# A minibinder against a dinitrogenase iron-molybdenum cofactor biosynthesis protein

The binder covered a surface made of two helices and the glycine-rich loops leading into them, where small nonpolar side chains lay among polar groups and exposed backbone. The target was a dinitrogenase iron-molybdenum cofactor biosynthesis protein from Euryarchaeota, possibly a single domain of it. All structures and binding outcomes here were computed, and none was measured in an assay.

Target sequence: MIVCIPSRGSTADSQMDDRFGRAPYFAFFDTDTNSVRVEQNPHAGGSGGVGPMAAQFLVKNNVQILIAPRLGGNADEALKASGITVIMQNPDVTVQAAYNAWKANPENNS

Starting binder, 71 residues: NRRRREIKEELEEIADETVEAGLEIFREIFGDDEEQEGLSEEERELGKEVNRLLFRIYTANIRLIDRIFPN

In each round, a script applied mutations to the best design so far, and the variant was compared with that design.

## The N-terminus and helix 3

In round 1, Asn1Ser/Glu41Pro was predicted to make the design bind better. Neither position made steady contact with the target before or after, so the contacts did not explain the gain. Both mutations were carried forward.

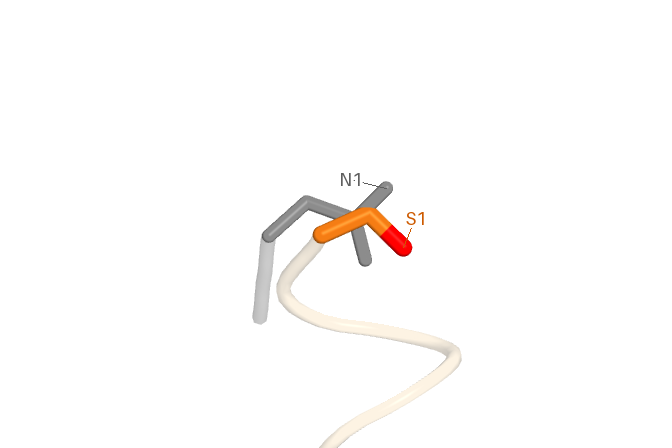
Asn1Ser, with the old side chain gray and the new one orange; target residues, blue in close-ups, were too distant to be drawn. In every panel, a dashed line is a polar contact in that particular model; the text goes by what most predictions agree on, which may be fewer bonds.

For the round 2 variant, Arg27Glu/Lys48Arg/Phe55Pro, predicted affinity fell sharply. Binder Arg27 had hydrogen-bonded to the backbone of target Gly48, binder Lys48 had rested against target Glu77, and binder Phe55 had covered target Pro52, Ala55, Gln56 and Ala78. The variant could not be placed reliably. Proline probably distorted helix 3 besides removing the aromatic ring, but its effect was not isolated.

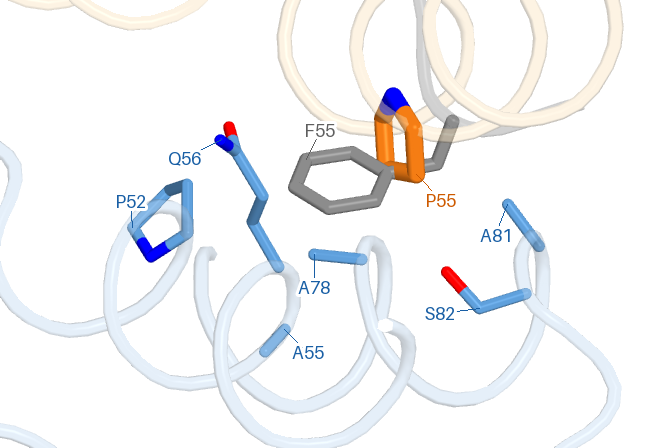
Phe55Pro, with target Pro52, Ala55, Gln56 and Ala78.

Carrying Phe26Asp/Glu34Leu/Phe55Leu in round 3, the binder was expected to attach far less firmly. Binder position 26 lost its contact with target Asn74, and position 34 its salt bridge to target Arg22. Leu55 kept most of the ring's partners but missed target Ala55, while binder Asp33 let go of target Gly72 and Gly73. Any of these losses could have contributed.

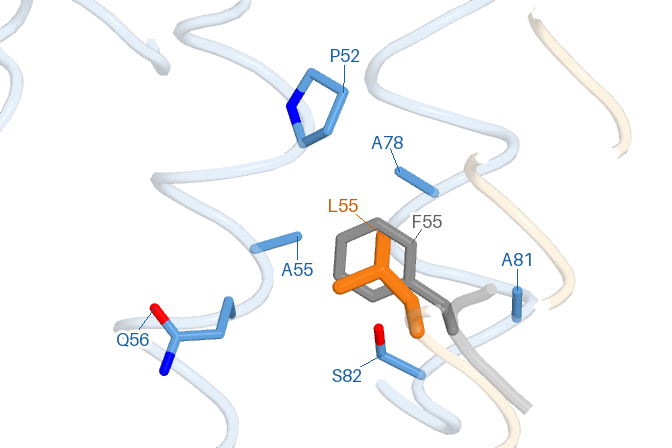
Phe55Leu, with target Pro52, Ala55, Gln56 and Ala78.

In round 4, Phe55Val alone sent computed affinity steeply down. No dependable binding mode emerged. Phenylalanine had spanned both target helices, and valine was presumably too short to do so in this design.

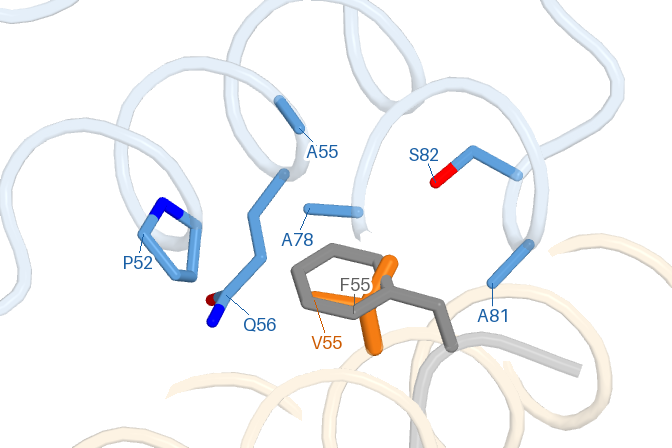
Phe55Val, with target Pro52, Gln56, Ala78, Ala81 and Ser82.

## Helix 2 and the target's Gly73 loop

Asp33Arg, in round 5, was predicted to be a major setback. The aspartate had hydrogen-bonded to the backbone of target Gly73, Asn74 and Ala75, and to the Asn74 side chain. A small carboxylate suits the free backbone NH groups at the start of a helix. Arginine, long and positive, probably could not fill that role, and the variant's position on the target was uncertain.

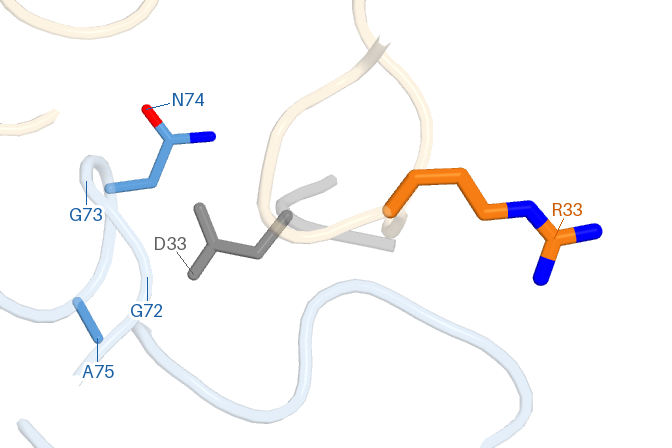
Asp33Arg, with target Gly72, Gly73, Asn74 and Ala75.

## Helices 1 and 3 around target Gln56

In round 6, Val19Phe was predicted to make the design bind much worse. Like valine, the ring lay against target Gln56, but it found no new partner. Packing was lost between binder Glu20, Phe26 and Asp33 and target Gln56, Asn74 and Gly72, respectively. This suggested that the extra bulk had nudged the binder out of place.

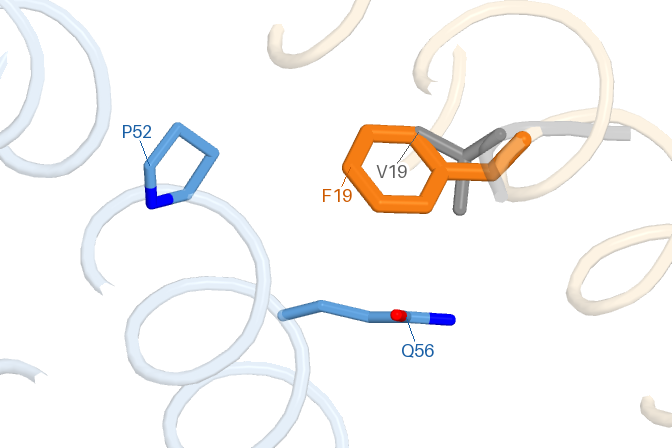
Val19Phe, with target Pro52 and Gln56.

For Asp16Val, in round 7, modelled affinity dropped a long way. The aspartate had formed a salt bridge with target Lys60, which a nonpolar valine cannot make. Losing that charge pair was a plausible cause, although the new complex was too uncertain to interpret.

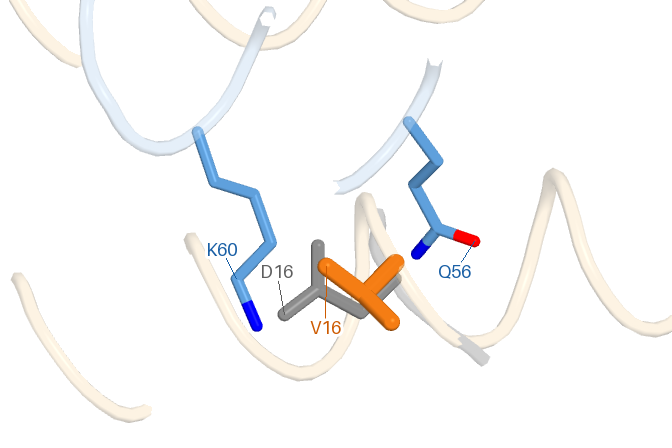
Asp16Val laid onto the earlier design's pose, with target Gln56 and Lys60.

With Val19Phe/Phe55Val in round 8, the binder was expected to hold on much less firmly. Binder Phe19 now reached target Pro52, Met53 and Gln56, while binder Val55 sat against target Ala78, Ala81 and Ser82. However, binder Glu20 traded its hydrogen bond to target Gln56 for contact with Met53, and binder Phe26 left target Asn74. The new packing apparently did not make up for those losses.

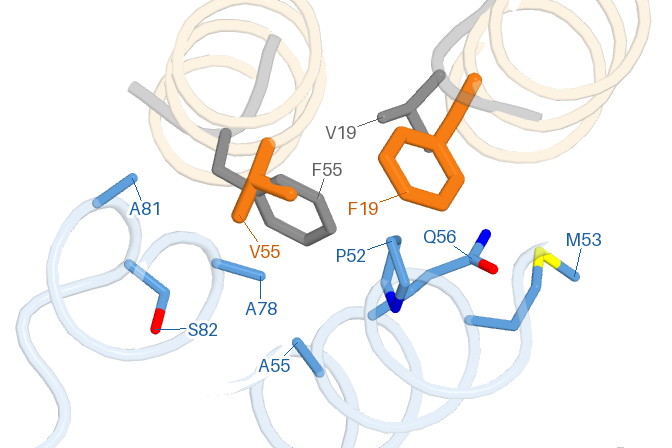
Val19Phe/Phe55Val, with target Pro52, Met53, Gln56, Ala78, Ala81 and Ser82.

In round 9, Arg52His/Phe55His pushed computed affinity far down. Binder Arg52 had formed a salt bridge with target Glu77 and leaned on target Ala81. Histidine is shorter than arginine, mostly uncharged, and more polar than phenylalanine, so it may have suited neither site. The variant gave no trustworthy complex in which to check this.

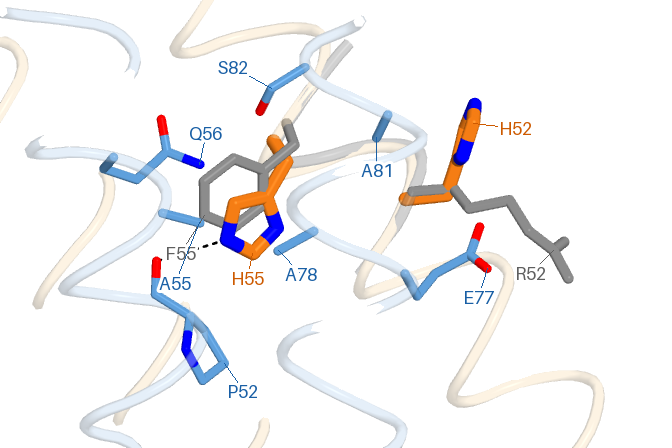
Arg52His/Phe55His, with target Pro52, Gln56, Glu77, Ala78 and Ala81.

## Around target Asn74

Asn51Leu/Leu54Ile, in round 10, was a predicted improvement. Binder position 51 exchanged a hydrogen bond to the backbone of target Asn74 for packing against that residue, and position 54 stayed out of steady contact. Binder Asp33 lost its bond to the Asn74 side chain. A nonpolar residue may have fitted position 51 better, but the two mutations were not tested apart. Both were kept.

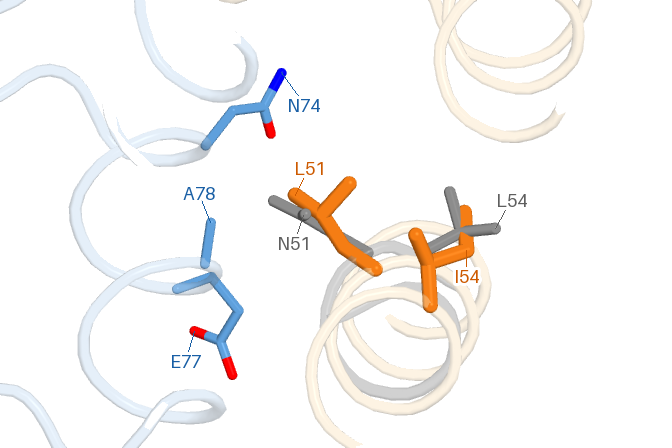
Asn51Leu/Leu54Ile, with target Asn74, Glu77 and Ala78.

In round 11, Leu23Phe/Leu51Val/Tyr58Ala was predicted to make binding much worse. Binder Leu23 had touched target Pro52 and Met53, binder Leu51 had met target Asn74, and binder Tyr58 had covered target Gln56 and Val59. Enlarging one side chain while shortening the others may have caused both crowding and gaps, but no reliable arrangement was found.

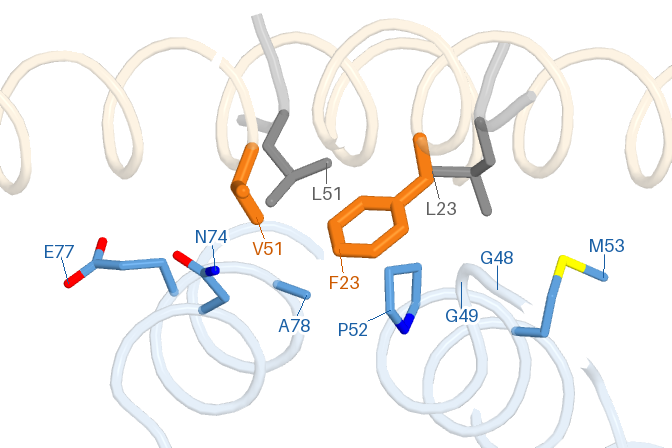
Leu23Phe/Leu51Val, with target Pro52, Met53, Asn74, Glu77 and Ala78.

For Gly38Lys, in round 12, predicted affinity rose. Neither residue touched the target steadily, but binder Asp33 regained its hydrogen bond to the side chain of target Asn74. Lysine favors a helix more than glycine does, so it may have steadied helix 2, which held Asp33. The mutation was carried forward.

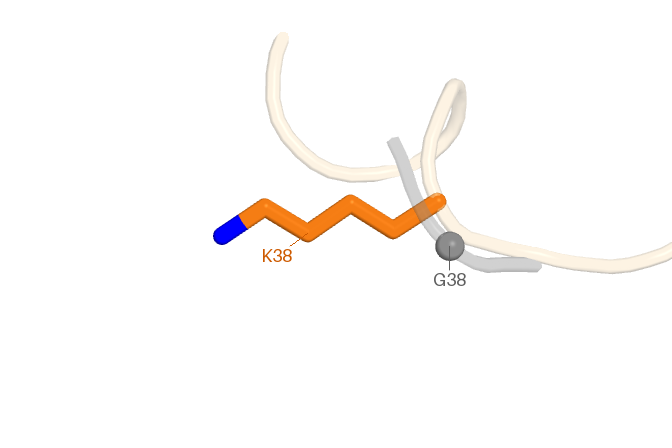
Gly38Lys, with no target residue near enough to be drawn.

## The patch at target Pro52 and Gln56

Carrying Val19Phe in round 13, the updated binder was expected to attach far less firmly. The ring met only target Gln56, as valine had. Binder Thr59 gained contact with target Val59, but binder Glu20 lost its hydrogen bond to Gln56, and binder Asp16 and Phe26 stopped packing against target Lys60 and Asn74, respectively. Crowding again seemed plausible.

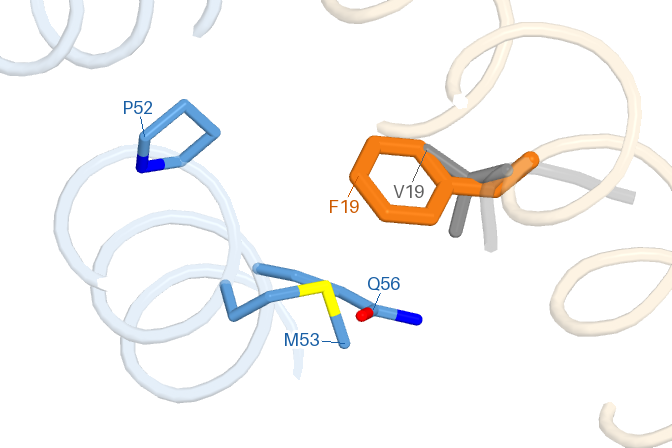
Val19Phe, with target Pro52, Met53 and Gln56.

In round 14, Glu12Lys/Val19Phe brought computed affinity sharply down. Binder position 12 had no steady target partner with either charge, and Phe19 still reached only target Gln56. The same Glu20 and Phe26 contacts disappeared, along with the packing of binder Arg27 against target Gly48.

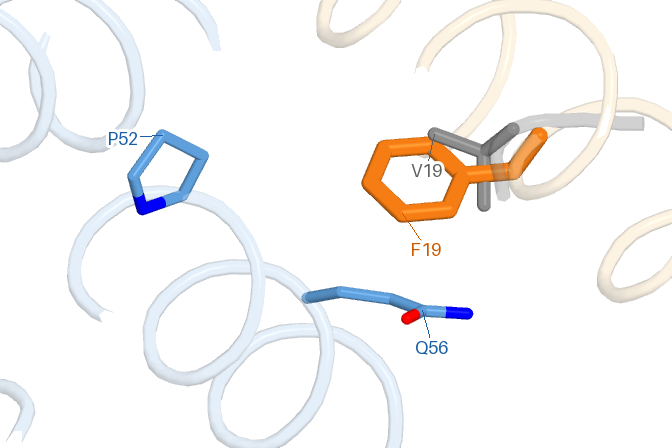
Val19Phe, with target Pro52 and Gln56.

Val19Phe/Ile29Thr, in round 15, was predicted to be a setback. Phe19 again lay against target Gln56, and binder Asp16, Glu20 and Phe26 lost the same contacts as in round 13. Binder position 29 had no steady target partner before or after, so the contacts did not explain why this decline was milder.

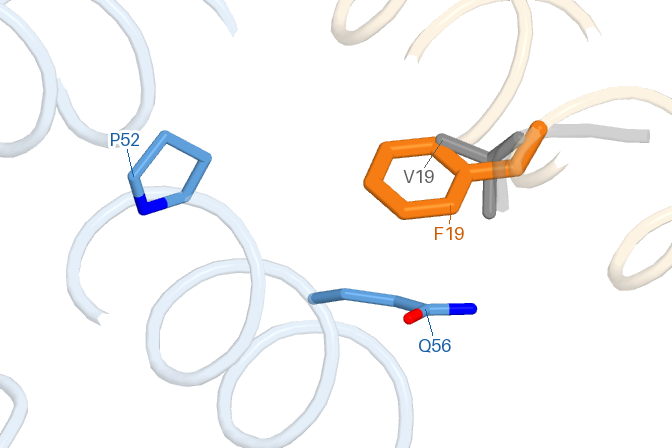
Val19Phe, beside target Pro52 and Gln56.

In round 16, Glu12Lys/Val19Phe/Phe55Val was predicted to make the design bind better, and all three mutations were kept. Binder Phe19 spread over target Pro52, Met53 and Gln56, binder Val55 sat against target Ala78, Ala81 and Ser82, and Lys12 made no steady contact. Binder Asp16 replaced Glu20 as the hydrogen-bond partner of target Gln56, binder Leu51 reached target Pro52, and binder Phe26 stayed on target Asn74.

Only Phe55Val separated this variant from that of round 14, which suggested that the smaller side chain made room for Phe19. Yet the same pair had fared badly in round 8, without Lys12, Lys38, Leu51 and Ile54. The exchange therefore seemed to need one or more of those binder residues.

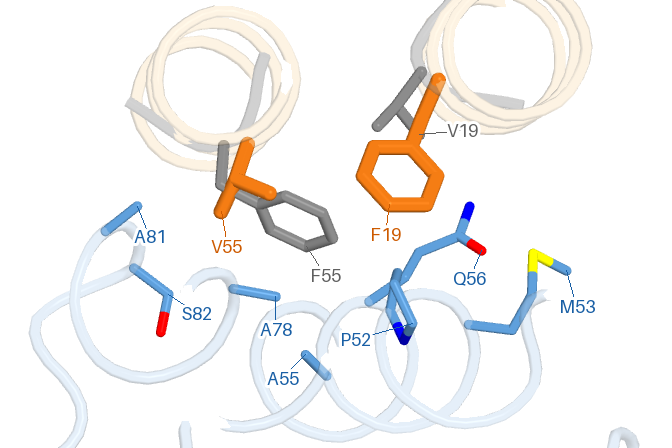
Val19Phe/Phe55Val, with target Pro52, Met53, Gln56, Ala78, Ala81 and Ser82.

## The whole interface

Round 16 gave the best design overall, with a confidently modelled interface and far better predicted binding than the start. It carried Asn1Ser/Glu12Lys/Val19Phe/Gly38Lys/Glu41Pro/Asn51Leu/Leu54Ile/Phe55Val.

Final sequence: SRRRREIKEELKEIADETFEAGLEIFREIFGDDEEQEKLSPEERELGKEVLRLIVRIYTANIRLIDRIFPN

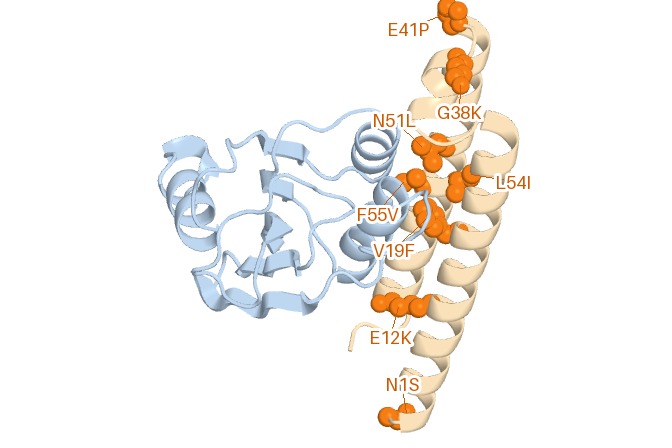
The final complex, with the target pale blue, the binder pale orange and the side chains that differed from the start as orange spheres.

The predictions favored a single phenylalanine over target Pro52 and Gln56, supplied from binder position 55 or 19, with valine at the other. Placing it at 19 paid off only alongside the other retained mutations. Around it, the favored binder had nonpolar or aromatic side chains at Leu23, Phe26, Leu51 and Tyr58, and a helix-favoring residue at position 38.

At the rim, the predictions favored binder Asp33 against the target backbone near Asn74 and binder Asp16 opposite target Lys60, with less direct support for binder Arg52 opposite target Glu77. They argued against replacing those aspartates with the positive or nonpolar residues tried, against phenylalanine at both 19 and 55, and against removing it from both.